# Nanobody variants against an excisionase-family DNA-binding domain

This site asks a binder to cover hydrophobic side chains on helices and loops while accommodating the charged residues and backbone polar groups that lie among them. The target is an excisionase-family DNA binding domain-containing protein from Eubacteriales. All structures and binding outcomes here are computer predictions, with nothing measured.

Target sequence: MEAMAMKAPEGVFRDYPDVVSVDELCRMLNISTATAYRLLKEQKIDSLRIGHVYKIPKLYVMKYLHLVS

Starting nanobody: EVQLVESGGGLVQPGGSLTLSCAASGFISNIALMAWYRQAPGKKRELVAGIFGNGNRFYMDSVKGRFTISRDNAKNSVYLQMNSLRAEDTAVYYCATGAVLGLEYRYVWGQGTLVTVSS

The two are predicted to dock like this:
């Protein structure tokens, strides 16, 4: 809901889909898989968990990076 | 305890060029983002350009084609090459770096370097 109201710089993470996987998150943040799962489990980055899979809206990753106002 | 030191600001004529440097001191092993911002008098600080840990770069439309960001990983430094400078590029330019440390995102700012574009 809030993701559509957030504004991000044009062209940032252009090569990534609107919803990213944990592996993509690791590349975006330059972190290990273990760290990525800890961030998601501790809700440091907002995400959706569907069964055993995390789905992470790209805008929430950009919010975490302080690229969205 | 990361510290950023900017340099390269100065007075330049319209159409001129400057190279800004930002050196990061302290331990930085997992940089997620290094970016340049600027703040003109009476305006909000605005994003200019950035480079991610994976090397991907982005530029705001106002500087695209004129500015180039680059990174030297061995020196933990980022550079902003500014060409075809205009009066509206006059601002204090700030370097920022963000890294995930533990579970915290740490975003650190430099002191700023003044760029004045005037004839």
């Amino acid at each position: 809901m809030e993701a559509m109201a957030m504004k991000a710089p044009e062209g940032v993470f252009r090569d990534y889909p609107d919803v990213v996987s944990v592996d993509e998150l690791c590349r975006m943040l330059n972190i290990s898989t273990a760290t990525a799962y800890r961030l998601l489990k501790e809700q440091k980055i907002d995400s959706l968990r569907i069964g055993h899979v995390y789905k992470i809206p790209k805008l929430y990753v950009m919010k975490y990076l302080h690229l969205v106002s | 305890e990361v510290q950023l030191v900017e340099s390269g600001g100065g007075l330049v004529q319209p159409g001129g060029s400057l190279t800004l440097s930002c050196a990061a001191s302290g331990f930085i092993s997992n940089i997620a983002l290094m970016a340049w911002y600027r703040q003109a008098p009476g305006k909000k600080r605005e994003l200019v350009a950035g480079i991610f840990g994976n090397g991907n770069r982005f530029y705001m439309d106002s500087v695209k084609g004129r500015f180039t960001i680059s990174r030297d990983n061995a020196k933990n430094s980022v550079y902003l090459q500014m060409n075809s400078l205009r009066a509206e590029d006059t601002a204090v330019y700030y370097c920022a770096t963000g890294a995930v440390l533990g579970l915290e995102y740490r975003y650190v700012w430099g002191q700023g370097t003044l760029v004045t574009v005037s004839s």

Residues are numbered sequentially along each chain, without an antibody numbering scheme. Each step made mutations in the best design so far and ranked the variant against it.

## Step 1: N30D+L103F

Binder N30 in CDR1 grazed target L29 and N30, while L103 in CDR3 lay against target R38, L39, E42 and K44. The variant was predicted to bind worse. It could not be placed reliably, so contacts do not show which mutation mattered.

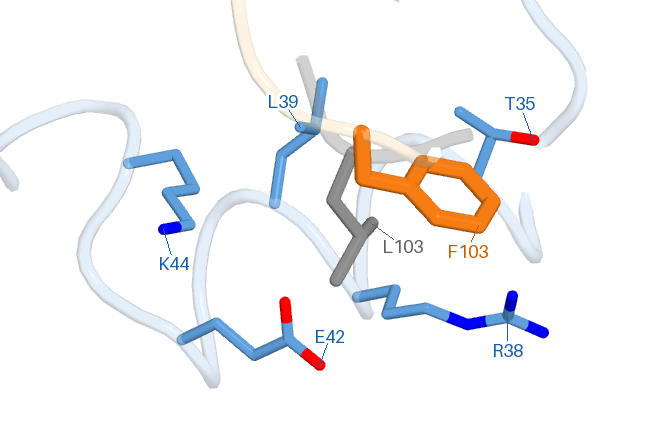
L103F is shown near target R38, L39, E42 and K44, with the old side chain gray, the new one orange and target residues blue. Here and below, any dashes link polar atoms that lie close in one sampled model; only those that persist from model to model count as bonds in the text.

## Step 2: I31N+V100F+Y105L

Binder I31 made a backbone hydrogen bond to target N30, and V100 touched target I31 and Y64. Binder Y105 covered target Y64, L65 and H66, hydrogen bonding to the first two. Predicted binding was worse, and no dependable pose emerged. Phenylalanine may have crowded the valine's space, or leucine may have covered too little.

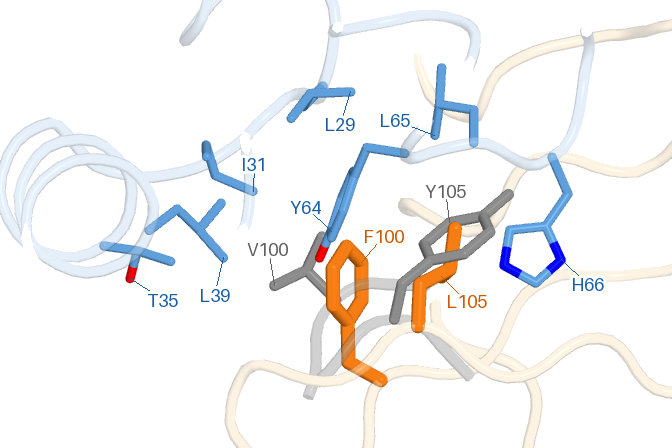
Y105L and V100F are shown with target I31, Y64, L65 and H66.

## Step 3: A32Y+N54D

Binder A32 rested on target L29, and N54 in CDR2 hydrogen bonded to target Y16. The pair was predicted to bind about as well and was not kept. Y32 met target N30, while D54 had no steady partner. Binder L103 gained a backbone hydrogen bond to target Y64, perhaps offsetting losses elsewhere.

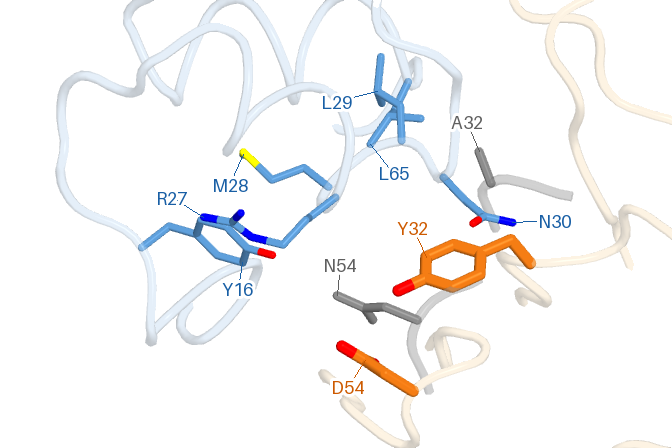
A32Y and N54D appear beside target Y16, L29 and N30.

## Step 4: F52H+E104T

Binder F52 in CDR2 sat against target V12, F13 and L67, whereas E104 in CDR3 only brushed target K44 and Y64. This variant was predicted to bind worse. Its pose was uncertain, but polar histidine may suit that hydrophobic patch poorly. E104T could also have contributed.

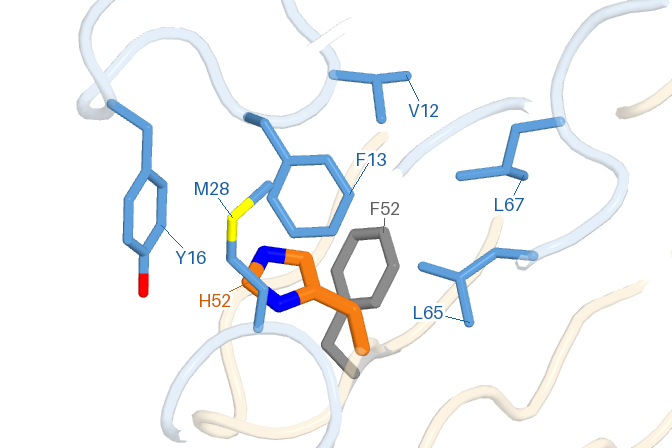
F52H is drawn with target V12, F13 and L67.

## Step 5: I31Y+F52Y

Tyrosines replaced binder I31, with its backbone bond to target N30, and F52, on target V12, F13 and L67. Predicted binding became far worse. No trustworthy pose resulted, so extra bulk at either position, or a buried hydroxyl at 52, is only a possible cause.

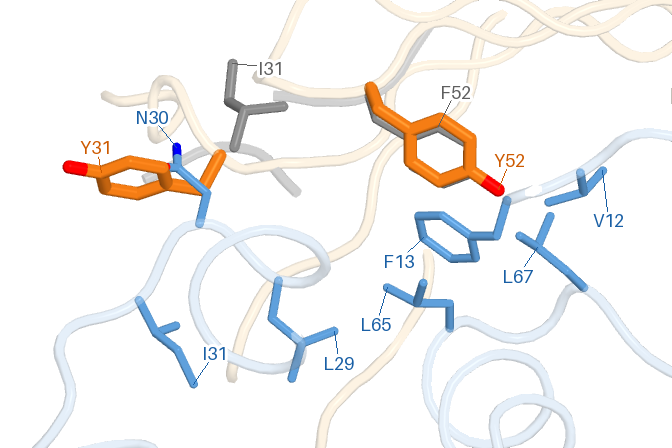
F52Y and I31Y are overlaid on the earlier pose near target V12, F13, N30 and L67.

## Step 6: A32Q

Binder A32, against target L29, became glutamine. Predicted binding was essentially unchanged, and alanine stayed. Q32 hydrogen bonded to the backbone of target L29, but binder I31 lost its bond to target N30. These and other shifts may have cancelled out.

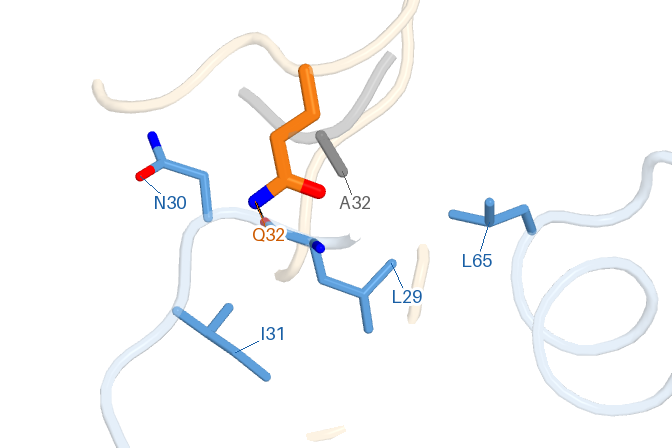
A32Q is shown with target L29, N30, I31 and L65.

## Step 7: N30T

Binder N30 had only glancing contact with target L29 and N30. With threonine there, the nanobody was predicted to bind worse and had no reliable pose. So little contact does not explain the loss, although a branched residue might alter the shape of CDR1.

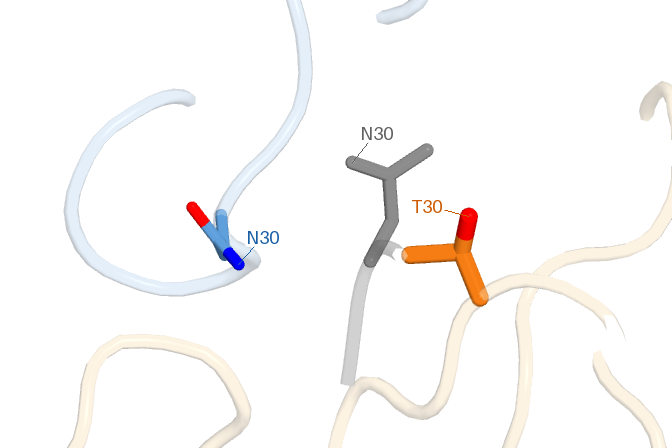
Binder mutation N30T appears beside target N30.

## Step 8: Y107V

Binder Y107 in CDR3 leaned on target H66. The valine variant was predicted to bind far better and replaced the start as the best design so far. V107 hardly reached H66, but binder L103 gained a backbone hydrogen bond to target Y64. With tyrosine at 105, a smaller neighbour may have let CDR3 settle more favorably.

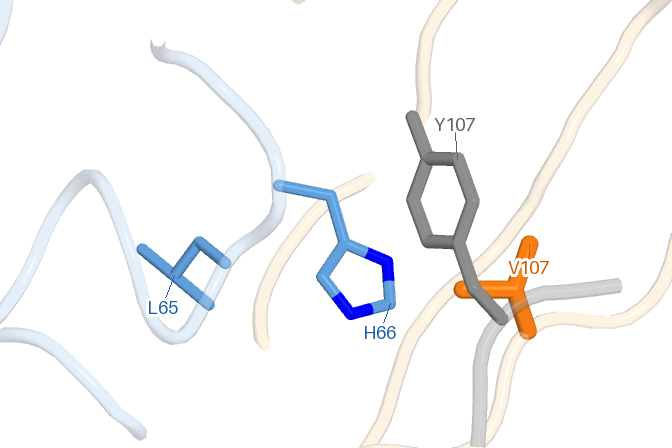
Y107V is drawn with target L65 and H66.

## Step 9: I31Y+N54I+Y59L

Binder I31 held its backbone bond to target N30, while N54 and Y59 skimmed target Y16 and E10, respectively. The combination was predicted to bind far worse and could not be positioned with confidence. I31Y also featured in the large loss of step 5, which casts suspicion on it without isolating it.

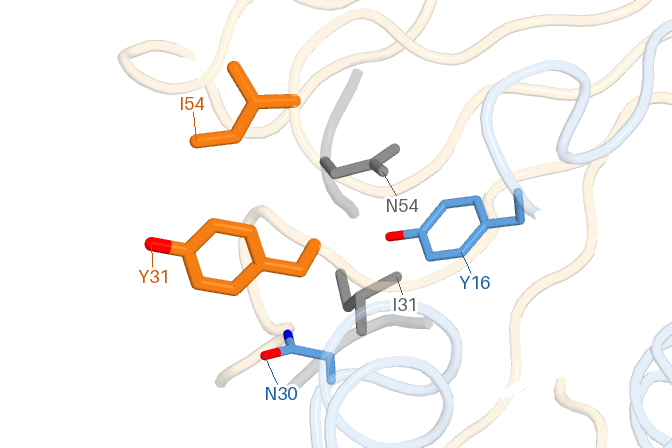
I31Y and N54I are overlaid on the earlier pose beside target Y16 and N30.

## Step 10: L103G+Y105L

Binder L103 contacted target R38, L39, E42 and K44, and Y105 covered target Y64, L65 and H66. Both made backbone hydrogen bonds to Y64. Far worse binding was predicted, with no dependable pose. The pair removed much nonpolar surface, and glycine may also have loosened CDR3.

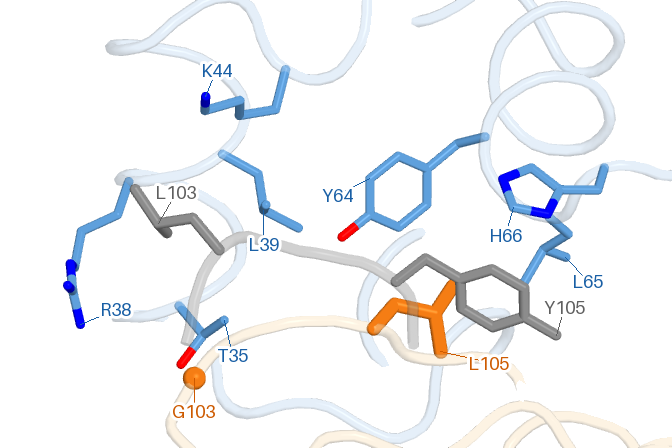
Y105L and L103G are overlaid on the earlier pose near target R38, L39, Y64 and L65.

## Step 11: Y105F+V107Y

Binder Y105 lay across target Y64, L65 and H66, and V107 just reached H66. This variant was predicted to bind better and was carried forward.

F105 kept the backbone bond to Y64 and the packing against Y64 and L65. The restored Y107 touched H66 and hydrogen bonded to the L65 backbone, as Y105 had in the start. Binder N56 gained a bond to the backbone of target F13. This design differed from the start only by Y105F, so its advantage over the start belongs to that mutation. Removing one hydroxyl may have freed the L65 backbone for the other.

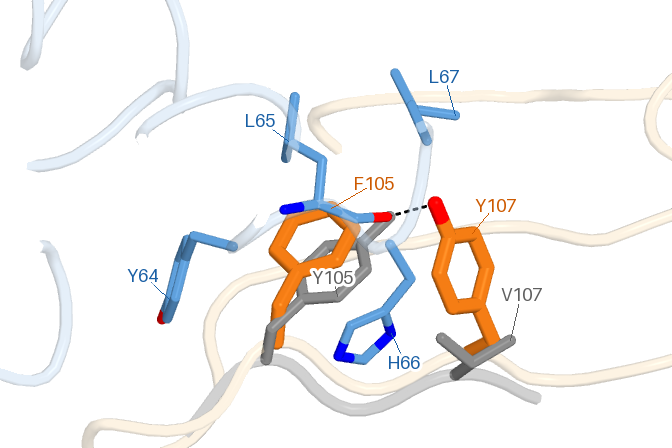
Y105F and V107Y are shown with target Y64, L65, H66 and L67.

## Step 12: L33R

Binder L33 in CDR1 nestled against target L67. Arginine made predicted binding far worse and left the pose unresolved. A long, charged side chain probably fits poorly in this nonpolar contact.

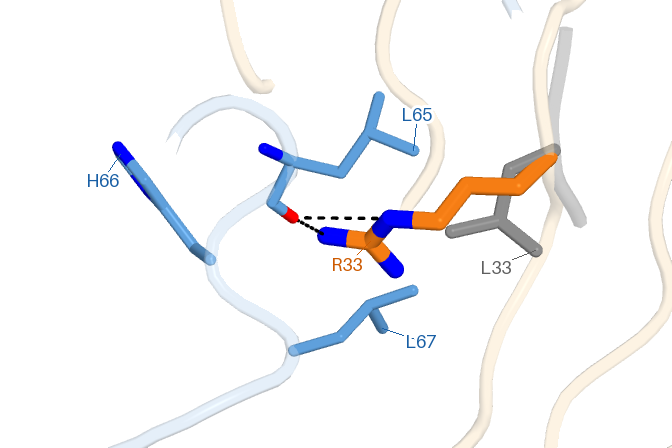
L33R appears with target L65, H66 and L67.

## Step 13: Y107I

Binder Y107 touched target H66 and bonded to the L65 backbone. The isoleucine variant was predicted to bind worse. I107 still met H66 but lacked the hydrogen bond, and binder K64 lost a salt bridge to target E10. Read with step 8, this suggests that tyrosine pays at 107 when position 105 has no competing hydroxyl.

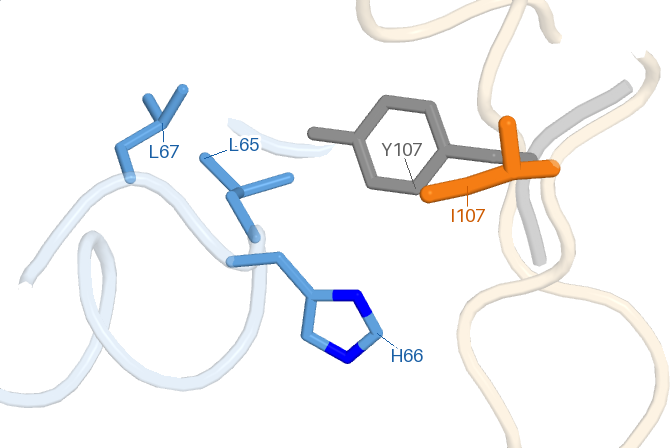
Y107I is drawn beside target L65, H66 and L67.

## Step 14: S29P+F52L

Binder S29 had no steady partner, while F52 contacted target V12, F13 and L65. The prediction was about the same, so the pair was set aside. P29 grazed target N30, and L52 retained only F13. A smaller hydrophobic residue therefore seems tolerable at 52.

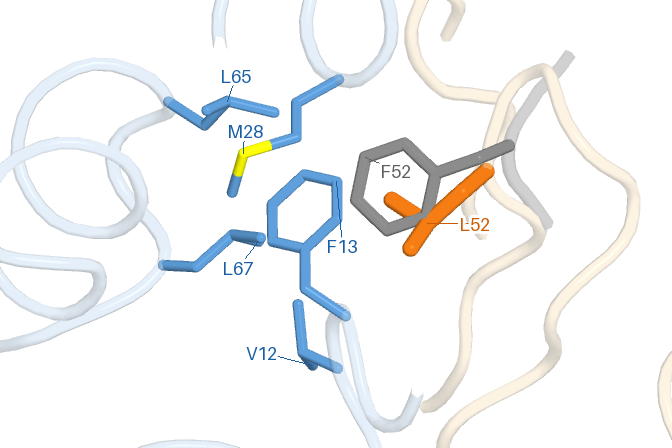
F52L is shown with target V12, F13 and L65.

## Step 15: A32L+F105Y

Binder A32 touched target L29, and F105 lay on target Y64 and L65. The variant was predicted to bind far worse. L32 additionally reached L65 and Y105 reached H66, but the backbone bonds from binder 105 to target Y64 and binder I31 to target N30 disappeared. The added bulk or the hydroxyl may have displaced the loops.

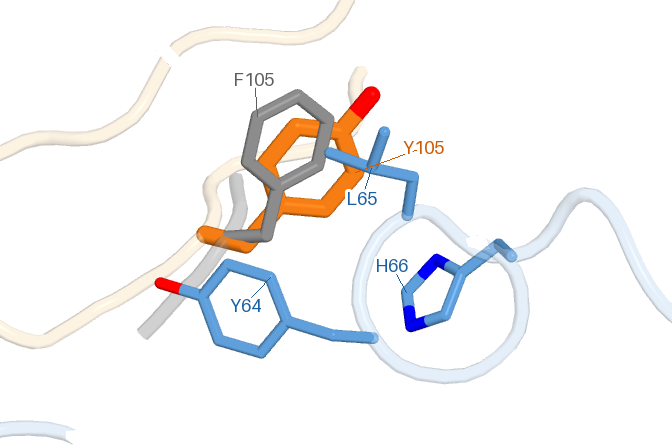
F105Y appears against target Y64, L65 and H66.

## Step 16: N30M+L103M+Y107K

Binder N30 skimmed target L29 and N30, L103 met target R38, L39, E42 and K44, and Y107 engaged target L65 and H66. Modelled binding was far worse. M30 grazed target I31, M103 lost E42, and K107 bonded to the backbone of H66 instead of L65. Binder I31 and A32 also lost their contacts, so the damage may have involved both CDR1 and CDR3.

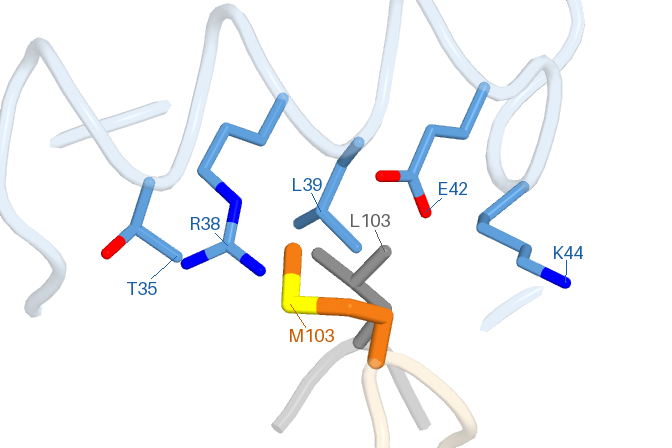
L103M is drawn with target R38, L39, E42 and K44.

## Step 17: N56D+F105Y

Binder N56 in CDR2 bonded to the backbone of target F13, and F105 covered target Y64 and L65. Together the mutations gave far worse predicted binding. D56 had no lasting contact, Y105 bonded to the L65 backbone, and binder L103 lost its bond to Y64. Aspartate's inability to donate a side-chain hydrogen bond may have mattered, as may the returning hydroxyl.

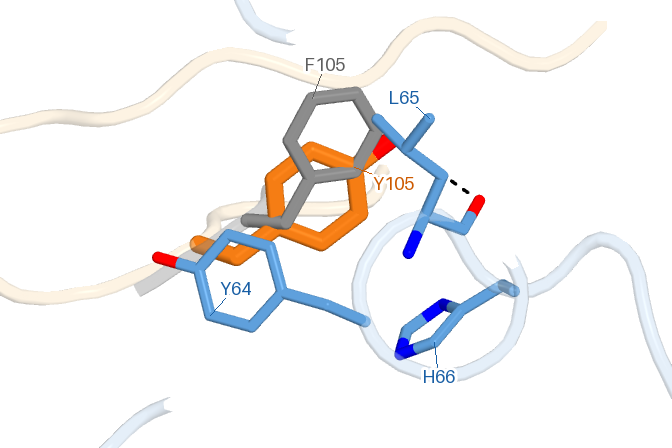
F105Y is shown beside target Y64, L65 and H66.

## Step 18: L33I+F52L+G53S

Binder L33 touched target L67, F52 met target V12, F13 and L65, and G53 had no steady contact. The trio was predicted to bind better and became the best design so far. I33 kept L67, L52 kept F13, and S53 brushed target R27 and M28. Binder N56 traded its F13 bond for packing against target R14 and a hydrogen bond to D15. A shift in CDR2 may explain the gain, but no single mutation can be credited.

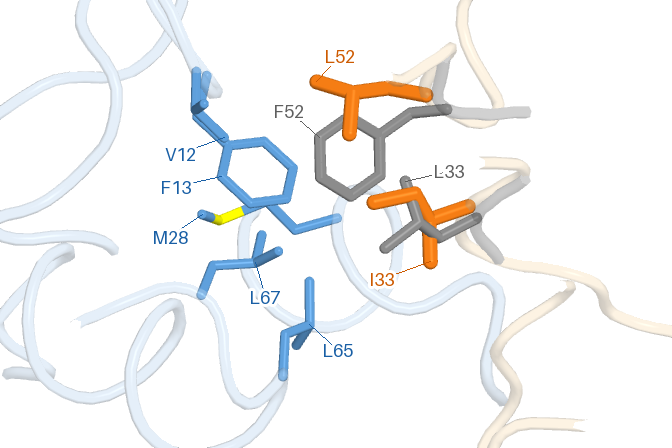
F52L and L33I appear with target V12, F13, L65 and L67.

## Step 19: R57K

Binder R57 in CDR2 made a backbone hydrogen bond to target R14. Lysine left predicted binding much the same, and arginine was retained. K57 only grazed R14, which suggests that the bond contributed little.

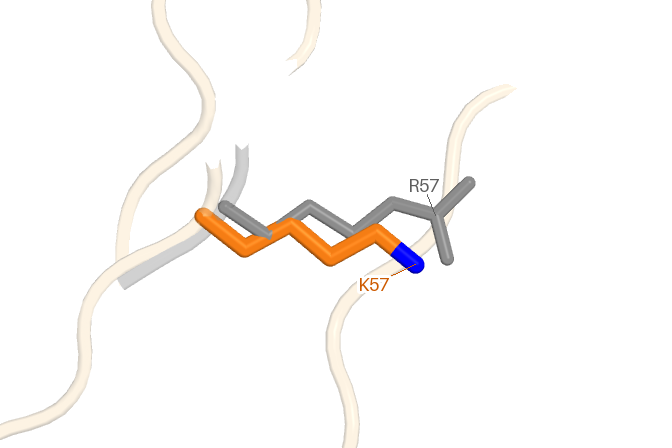
R57K is shown with no target residue near enough to draw.

## The best design and what the target wants

The overall best came from step 18. It differed from the start by L33I+F52L+G53S+Y105F and was predicted to bind far better, with a confidently modelled interface.

Final nanobody: EVQLVESGGGLVQPGGSLTLSCAASGFISNIAIMAWYRQAPGKKRELVAGILSNGNRFYMDSVKGRFTISRDNAKNSVYLQMNSLRAEDTAVYYCATGAVLGLEFRYVWGQGTLVTVSS

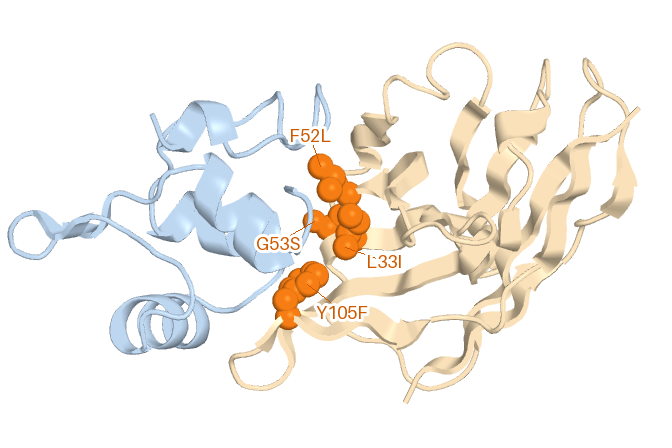
The whole complex has the target in pale blue, the binder in pale orange and side chains that differ from the start as orange spheres.

The predictions favor a hydrophobic CDR3 secured by backbone hydrogen bonds to target Y64. Binder V100 covers target L29, I31 and Y64, L103 lies against target L39 and its charged neighbours, and F105 rests on target Y64 and L65. Binder positions 105 and 107 are best chosen together, with phenylalanine at 105 and a tyrosine at 107 that bonds to the target's L65 backbone.

Elsewhere they favor nonpolar binder side chains at 33, against target L67, and at 52, against target F13. Polar contacts surround these in the final model, joining binder N56, K64 and E104 to target D15, E10 and K44, respectively. Binder positions 32 and 57 appear to allow some variation.

The predictions argue directly against binder arginine at 33, threonine at 30 and, alongside F105, isoleucine at 107. Less certainly, because the mutations came in combinations, they disfavor tyrosine at 31, histidine or tyrosine at 52, aspartate at 56, leucine at 105, and replacing V100 or L103.